# Shaping a minibinder against a DUF2283 protein

The binder covered a surface made of β-strands and neighbouring loops on its target, a DUF2283 domain-containing protein from Mycobacteriaceae. This surface offered exposed backbone groups, acidic side chains and a few nonpolar patches.

Target sequence, possibly a single domain of the protein: MTRARIEVDHSARAAYIDLGTESRGVASTVEVSPTINVDLDEFGMAVGVELLSLSLRSLPLADLWAKCHFRDEHAALIEENLPAILELLAGGQVSSATQGETSSVGGFQLA

Starting design, a helical minibinder of 89 residues: SLKGFSVEEAIKIVTNYLIAKGVDPEVARAVLRDSKFRRMVNRIKKKIVNSSLSSEEAMKEFKKEAFDLADEFVKKYRELLEKKKKELQ

Every structure and binding effect described here was predicted by computation, not measured.

At the start, binder helices 1 and 2 met the target stretch from Val26 to Glu31. Helix 3 reached from that stretch across target Tyr16 to the region around Asp9, Ala12, Glu50 and Leu52. Each variant was made from, and compared with, the best design up to that point, called the parent.

## 1. S6T

The S6T mutation left predicted binding essentially unchanged, and the parent was kept. Binder Ser6 lay in a loop and only grazed target Glu31, as did the threonine. Both are small hydroxyl-bearing residues, and the added methyl group found no new partner.

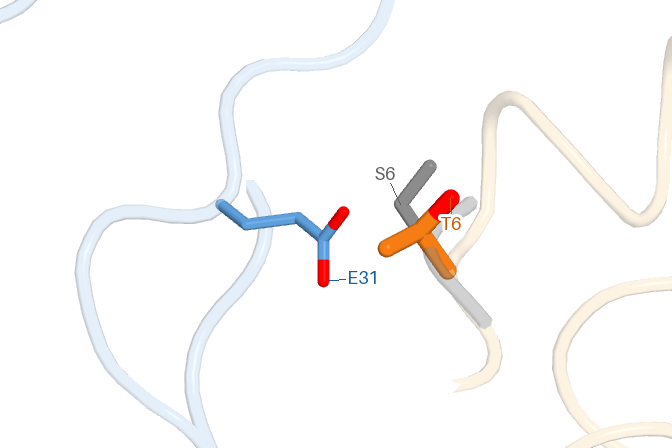
S6T beside target Glu31, with the old side chain in gray, the new one in orange and the target in blue. Only one of the repeated predictions is pictured each time, with dashes for its possible hydrogen bonds; the text counts only contacts that most of the models share.

## 2. E8D, R33Q and N50E

Together, E8D, R33Q and N50E made a better predicted binder, which became the parent. In helix 1, the shorter Asp8 kept the hydrogen bond that Glu8 had made to the backbone of target Thr29 and also rested against Ser28. In helix 2, Gln33 gave up the arginine's salt bridge to target Glu42, but lay against Gly25 and Val26 and preserved the backbone-to-backbone hydrogen bond with Val26. Binder position 50, in helix 3, had no lasting target contact in either form.

Elsewhere, binder Arg39 gained contact with target Glu50, while binder Asn42 lost its hydrogen bond to that residue. Binder Arg43 and Lys46 lost their packing against target Ala14 and Leu52, respectively. A closer fit at positions 8 and 33 may have outweighed the losses, but no single mutation could be credited.

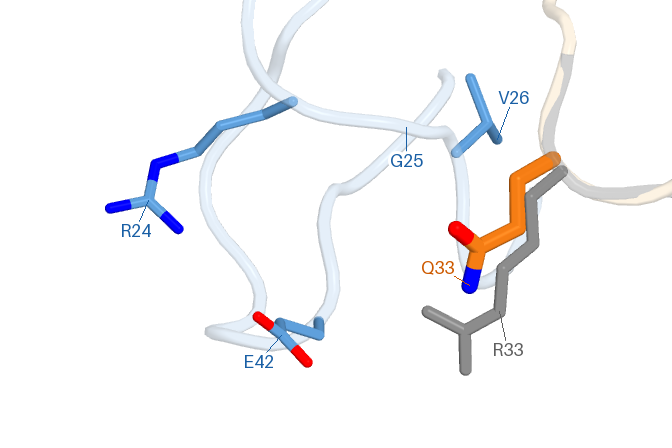
R33Q with target Arg24, Gly25, Val26 and Glu42.

## 3. V7N

V7N gave a much poorer predicted binder and was discarded. In the parent, Val7 of helix 1 sat against target Thr29 and hydrogen-bonded through its backbone to Glu31. The variant could not be placed on the target with confidence. Asparagine has the same backbone groups as valine, so the likelier cause was the loss of a compact nonpolar side chain that helped seat the helix.

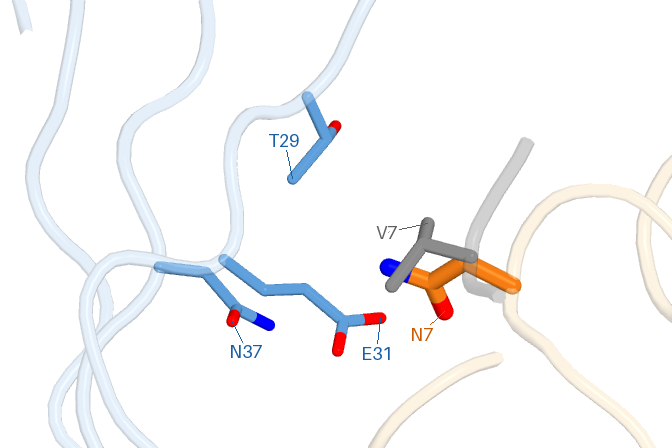
V7N with target Thr29, Glu31 and Asn37.

## 4. S35L

With S35L, the design became a far poorer predicted binder, so serine stayed. Ser35, in helix 3, had only brushed target Tyr16, Val26 and Asp39. Leucine packed against Tyr16 and Val26, and binder Asn42 regained its hydrogen bond to target Glu50. These apparent gains did not explain the result. Perhaps the larger side chain crowded the interface or shielded target Asp39 from water.

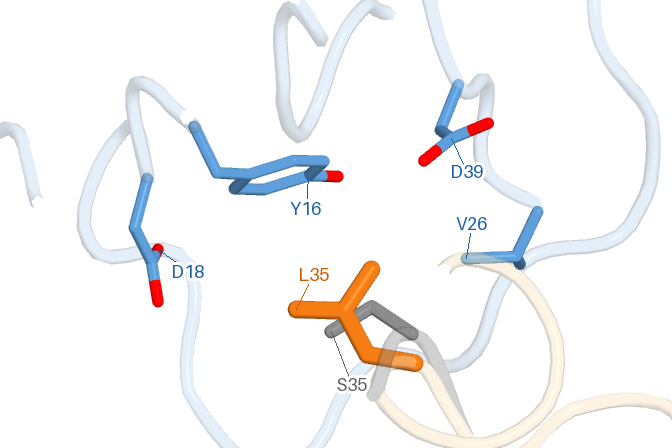
S35L among target Tyr16, Asp18, Val26 and Asp39.

## 5. D8H

The D8H variant was a much poorer predicted binder and was not kept. Binder Asp8 had touched target Ser28 and hydrogen-bonded to the Thr29 backbone, whereas histidine yielded no reliable model of the complex. A small carboxylate readily accepts a hydrogen bond from a backbone amide, and the bulkier, mostly neutral ring may have been unable to reproduce that arrangement.

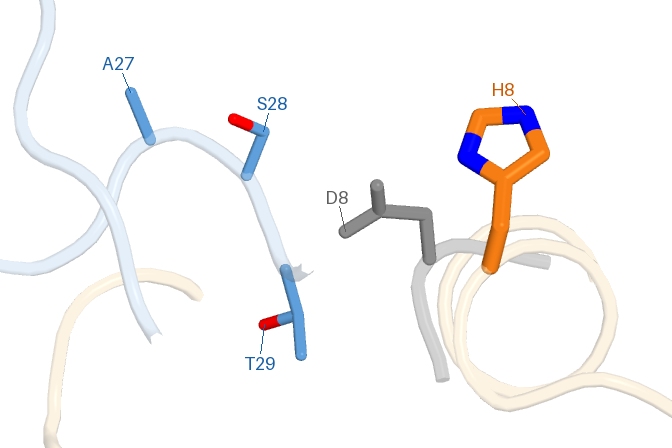
D8H beside target Ala27, Ser28 and Thr29.

## 6. R39W

R39W produced a far poorer predicted binder, leaving the parent in place. Arg39, in helix 3, had lain against target Tyr16 and Glu50. With tryptophan, the binder's position became uncertain. Arginine's flexible chain and positive tip plausibly suited a site that was both aromatic and acidic better than a rigid, neutral ring system did.

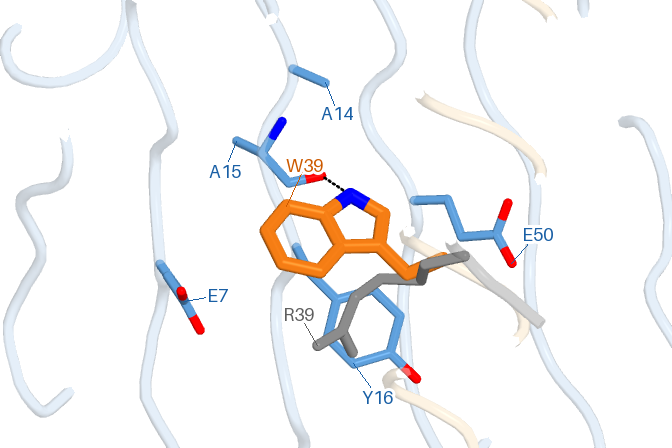
R39W with target Glu7, Ala14, Ala15, Tyr16 and Glu50.

## 7. R43F

The design carrying R43F was a much poorer predicted binder and was dropped. From helix 3, Arg43 had formed salt bridges with target Asp9 and Glu50 while resting on Ala12. No trustworthy bound arrangement emerged for the variant. Phenylalanine cannot form salt bridges and probably left these carboxylates facing a hydrophobic group with no compensating charge.

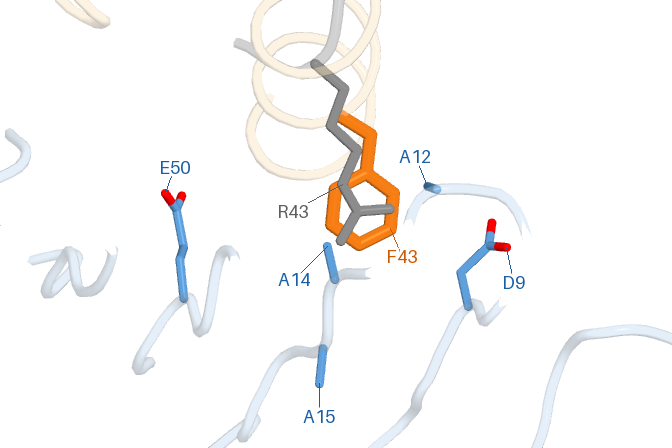
R43F with target Asp9, Ala12, Ala14, Ala15 and Glu50.

## 8. R39F

R39F made the design a far poorer predicted binder, and arginine was retained. The contacts of binder Arg39 with target Tyr16 and Glu50 gave way to a complex that could not be modelled confidently. Since phenylalanine is smaller than tryptophan, bulk alone seemed a weak explanation for both results. Loss of charge or flexibility would fit both.

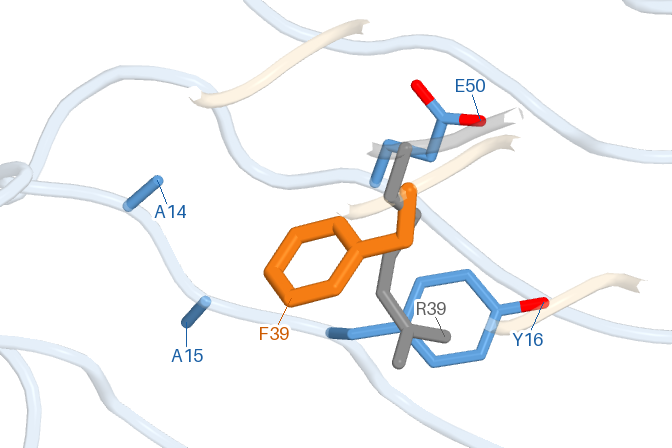
R39F with target Ala14, Ala15, Tyr16 and Glu50.

## 9. S6K

S6K resulted in a much poorer predicted binder and was set aside. Like serine, binder Lys6 only skimmed target Glu31, forming no salt bridge despite its opposite charge. The changes appeared elsewhere. Binder Asp8 lost its contacts with target Ser28 and the Thr29 backbone, and binder Arg39 no longer packed against target Glu50.

In exchange, binder Asn42 hydrogen-bonded to target Glu50, and binder Lys46 hydrogen-bonded to the backbone of target Ala12 and leaned on Leu52. The pattern suggested a shift in the binder's seating that cost more at helix 1 than it gained at helix 3.

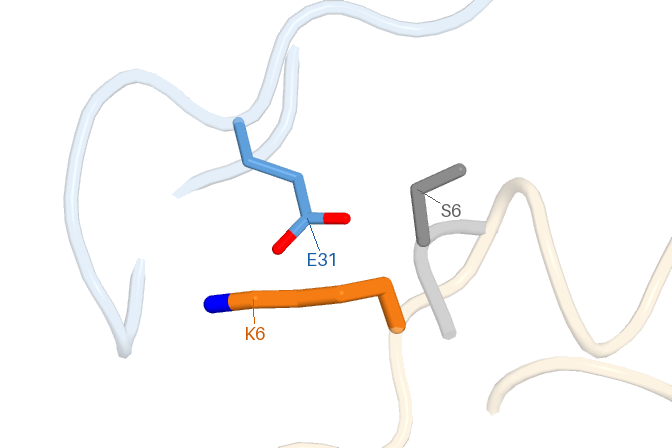
S6K beside target Glu31.

## 10. D8L, Q33K and R39M

Combining D8L, Q33K and R39M gave a far poorer predicted binder, and none was carried forward. The variant had no dependable placement on the target. Leucine's side chain could not replace the hydrogen bond from binder Asp8 to target Thr29. Lysine brought a charge where binder Gln33 had met target Gly25 and Val26, and methionine removed one beside target Tyr16 and Glu50. Any of these could have contributed.

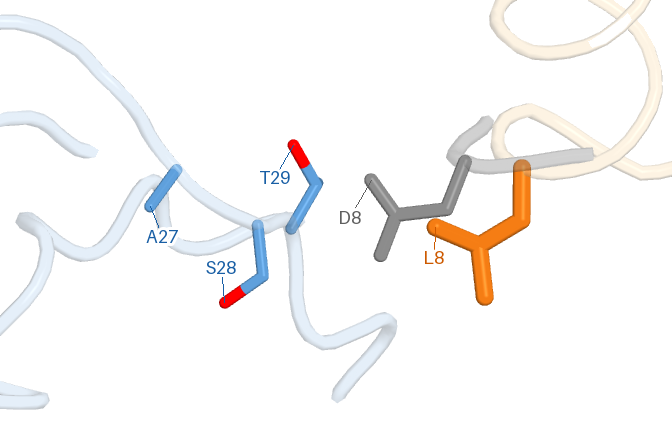
D8L with target Ala27, Ser28 and Thr29, the variant superimposed on the parent's pose.

## 11. R38W

The R38W variant was a much poorer predicted binder, so the parent stood. Arg38, in helix 3, had packed against target Val26 and hydrogen-bonded to Thr29. With tryptophan, no convincing complex was obtained. Arginine combines a nonpolar stem with a far-reaching polar tip, and a rigid indole probably could not serve both roles in this space.

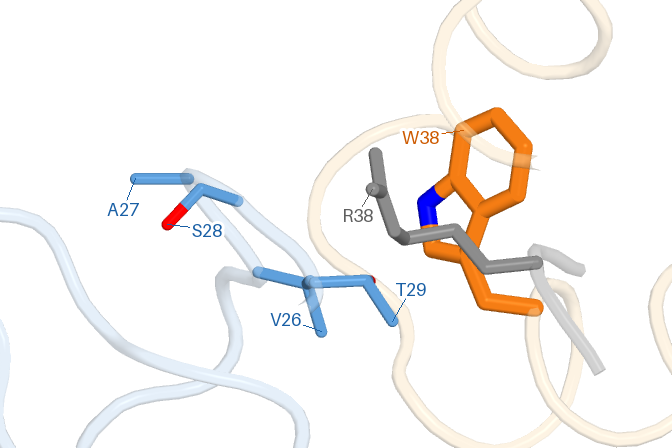
R38W along target Val26, Ala27, Ser28 and Thr29.

## 12. E50V

E50V in the binder led to a far poorer predicted binder and was rejected. Neither glutamate nor valine at this helix 3 position made a persistent target contact. Salt bridges appeared from binder Arg39 to target Glu7 and from binder Lys45 to target Glu31, while binder Asp8 lost its hold on target Ser28 and Thr29. The effect was presumably indirect, perhaps arising from the altered charge or valine's low preference for helices.

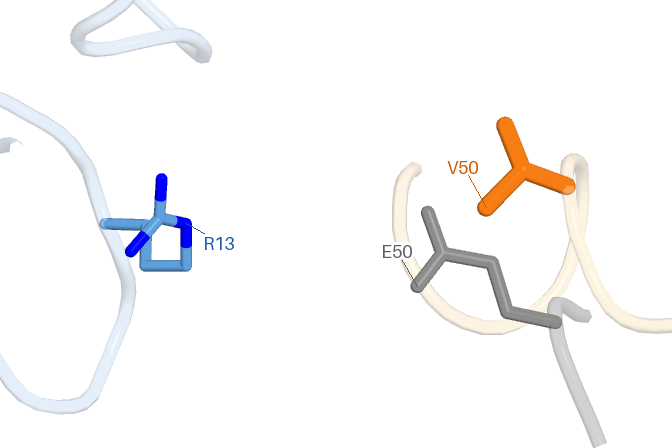
E50V with target Arg13.

## 13. S6I, E26D and K85R

The variant with S6I, E26D and K85R was a much poorer predicted binder and was not retained. Its bound position could not be established. In the parent, Ser6 had made only glancing contact with target Glu31, while binder Glu26 in helix 2 and Lys85 in helix 4 had no stable target partners. The contacts therefore explained little, and the mutations could not be judged separately.

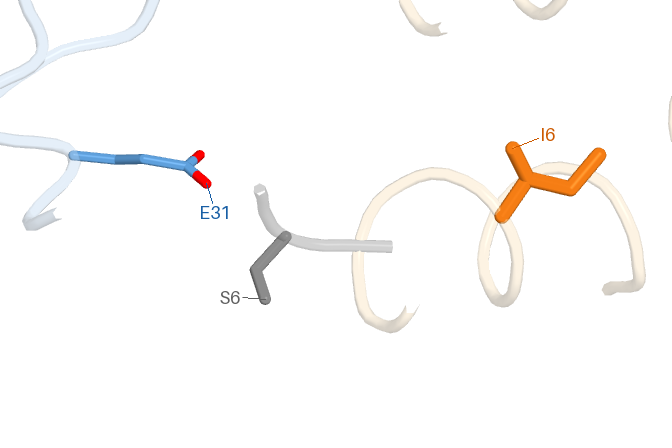
S6I beside target Glu31, the variant superimposed on the parent's pose.

## 14. Q33T

Q33T gave a better predicted binder and was carried forward. Like glutamine, binder Thr33 lay against target Gly25 and Val26 and shared a backbone-to-backbone hydrogen bond with Val26. The unchanged contacts did not account for the gain. One possibility was that the shorter, branched side chain achieved the same fit while giving up less freedom of movement.

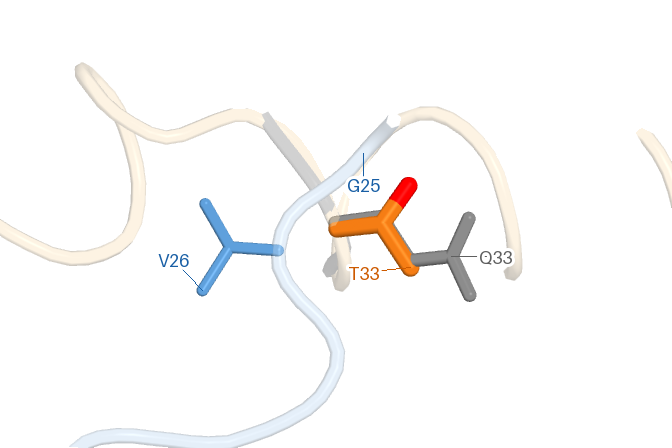
Q33T beside target Gly25 and Val26.

## 15. T33Q, R43H and K46R

T33Q, R43H and K46R together made a poorer predicted binder, and the parent was kept. Binder Gln33 made the same contacts as threonine. Binder His43 still touched target Ala12 but lacked the salt bridges to Asp9 and Glu50. In helix 3, Lys46 had scarcely reached target Leu52, whereas Arg46 packed against it and hydrogen-bonded to its backbone. Undoing Q33T and losing the salt bridges were both plausible costs, although this variant did not separate the effects.

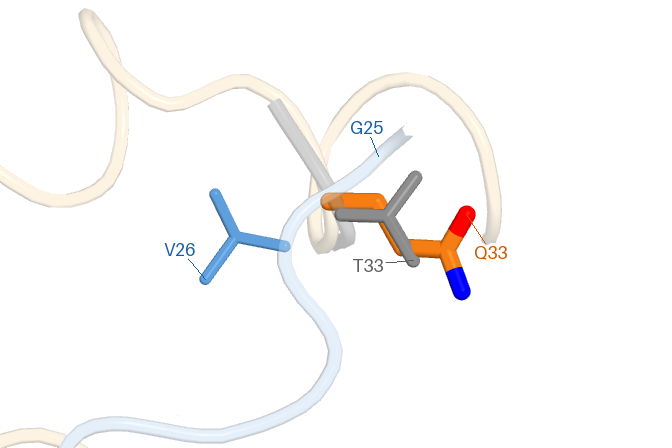
T33Q beside target Gly25 and Val26.

## 16. V7Y, T33W and N42L

With V7Y, T33W and N42L, the design was a far poorer predicted binder and was discarded. No well-defined complex emerged. Large aromatic rings replaced binder Val7 and Thr33, whose backbones had hydrogen-bonded to target Glu31 and Val26, and may have prevented that close approach. Leucine also removed the polar group of binder Asn42, which had lightly touched target Asn37, Glu50 and Leu52. Each mutation's share remained unknown.

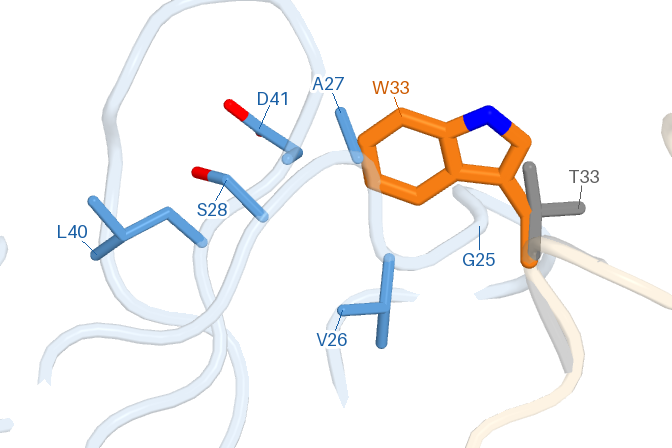
T33W with target Gly25 to Ser28, Leu40 and Asp41, the variant superimposed on the parent's pose.

## 17. A28I, S52G and L81I

The mutations A28I, S52G and L81I yielded a much poorer predicted binder, and none was kept. These binder positions, in helix 2, a loop and helix 4, had no sustained target contact before or after, so the interface offered no explanation. Branched isoleucines in helices and a flexible glycine may instead have disturbed the binder's own fold.

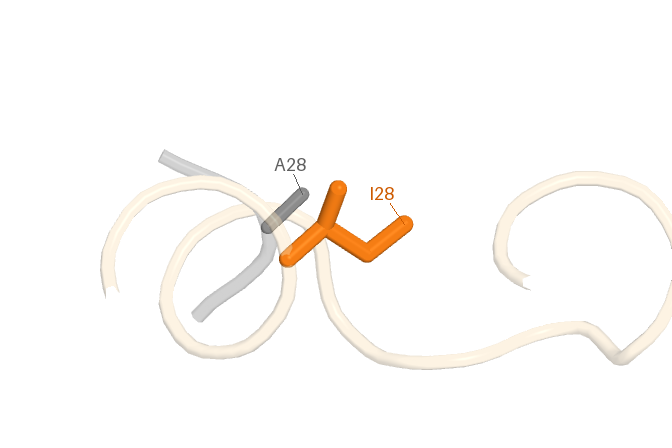
A28I, with no target residue near enough to be drawn.

## 18. K46R

K46R alone produced a better predicted binder and was adopted. Where binder Lys46 had only grazed target Leu52, Arg46 packed against it, probably helped by its longer reach and broad, flat end group. This suggested that the decline in variant 15 had come from T33Q, R43H or both.

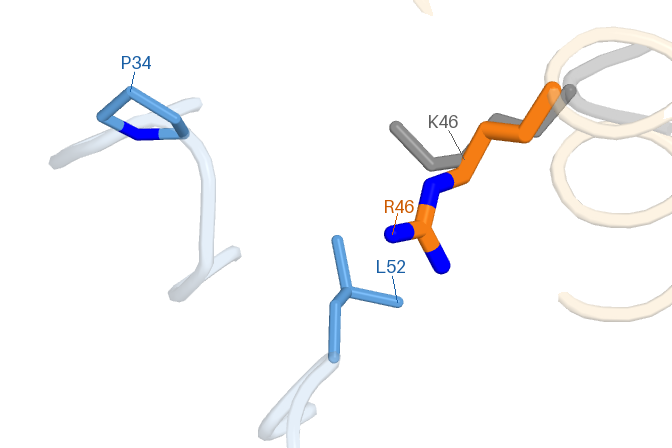
K46R with target Pro34 and Leu52.

## The resulting design

Variant 18 was the best overall, carrying E8D, R33T, K46R and N50E relative to the start. It was a far better predicted binder than the starting design, and its interface was modelled with confidence.

Final sequence: SLKGFSVDEAIKIVTNYLIAKGVDPEVARAVLTDSKFRRMVNRIKRKIVESSLSSEEAMKEFKKEAFDLADEFVKKYRELLEKKKKELQ

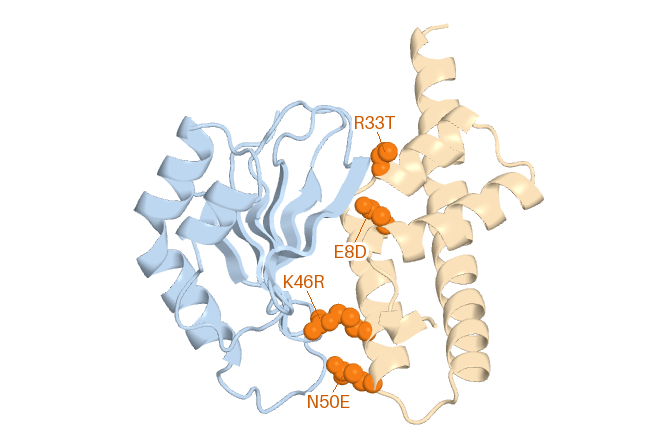
The whole final complex, with the target in pale blue, the binder in pale orange and side chains that differ from the start as orange spheres.

## What this target wanted from a binder

Along target Gly25 to Glu31, the predictions favoured compact binder residues that allowed hydrogen bonds involving backbone groups. These were a nonpolar Val7 against target Thr29, a carboxylate at position 8 directed at the Thr29 backbone, and Thr33 against target Gly25 and Val26.

On helix 3, they favoured arginines, which supplied both packing surface and polar reach. Arg38 spanned target Val26 and Thr29, Arg39 met target Tyr16 and Glu50, Arg43 paired with target Asp9 and Glu50, and Arg46 covered target Leu52.

The predictions disfavoured aromatic replacements at binder positions 38, 39 and 43, as well as lysine at 6, asparagine at 7, histidine at 8 and leucine in place of the small Ser35. They also favoured caution away from the interface, including keeping binder Glu50 over valine. Added contacts alone did not ensure better predicted binding, particularly when Asp8 lost its hold on the target backbone.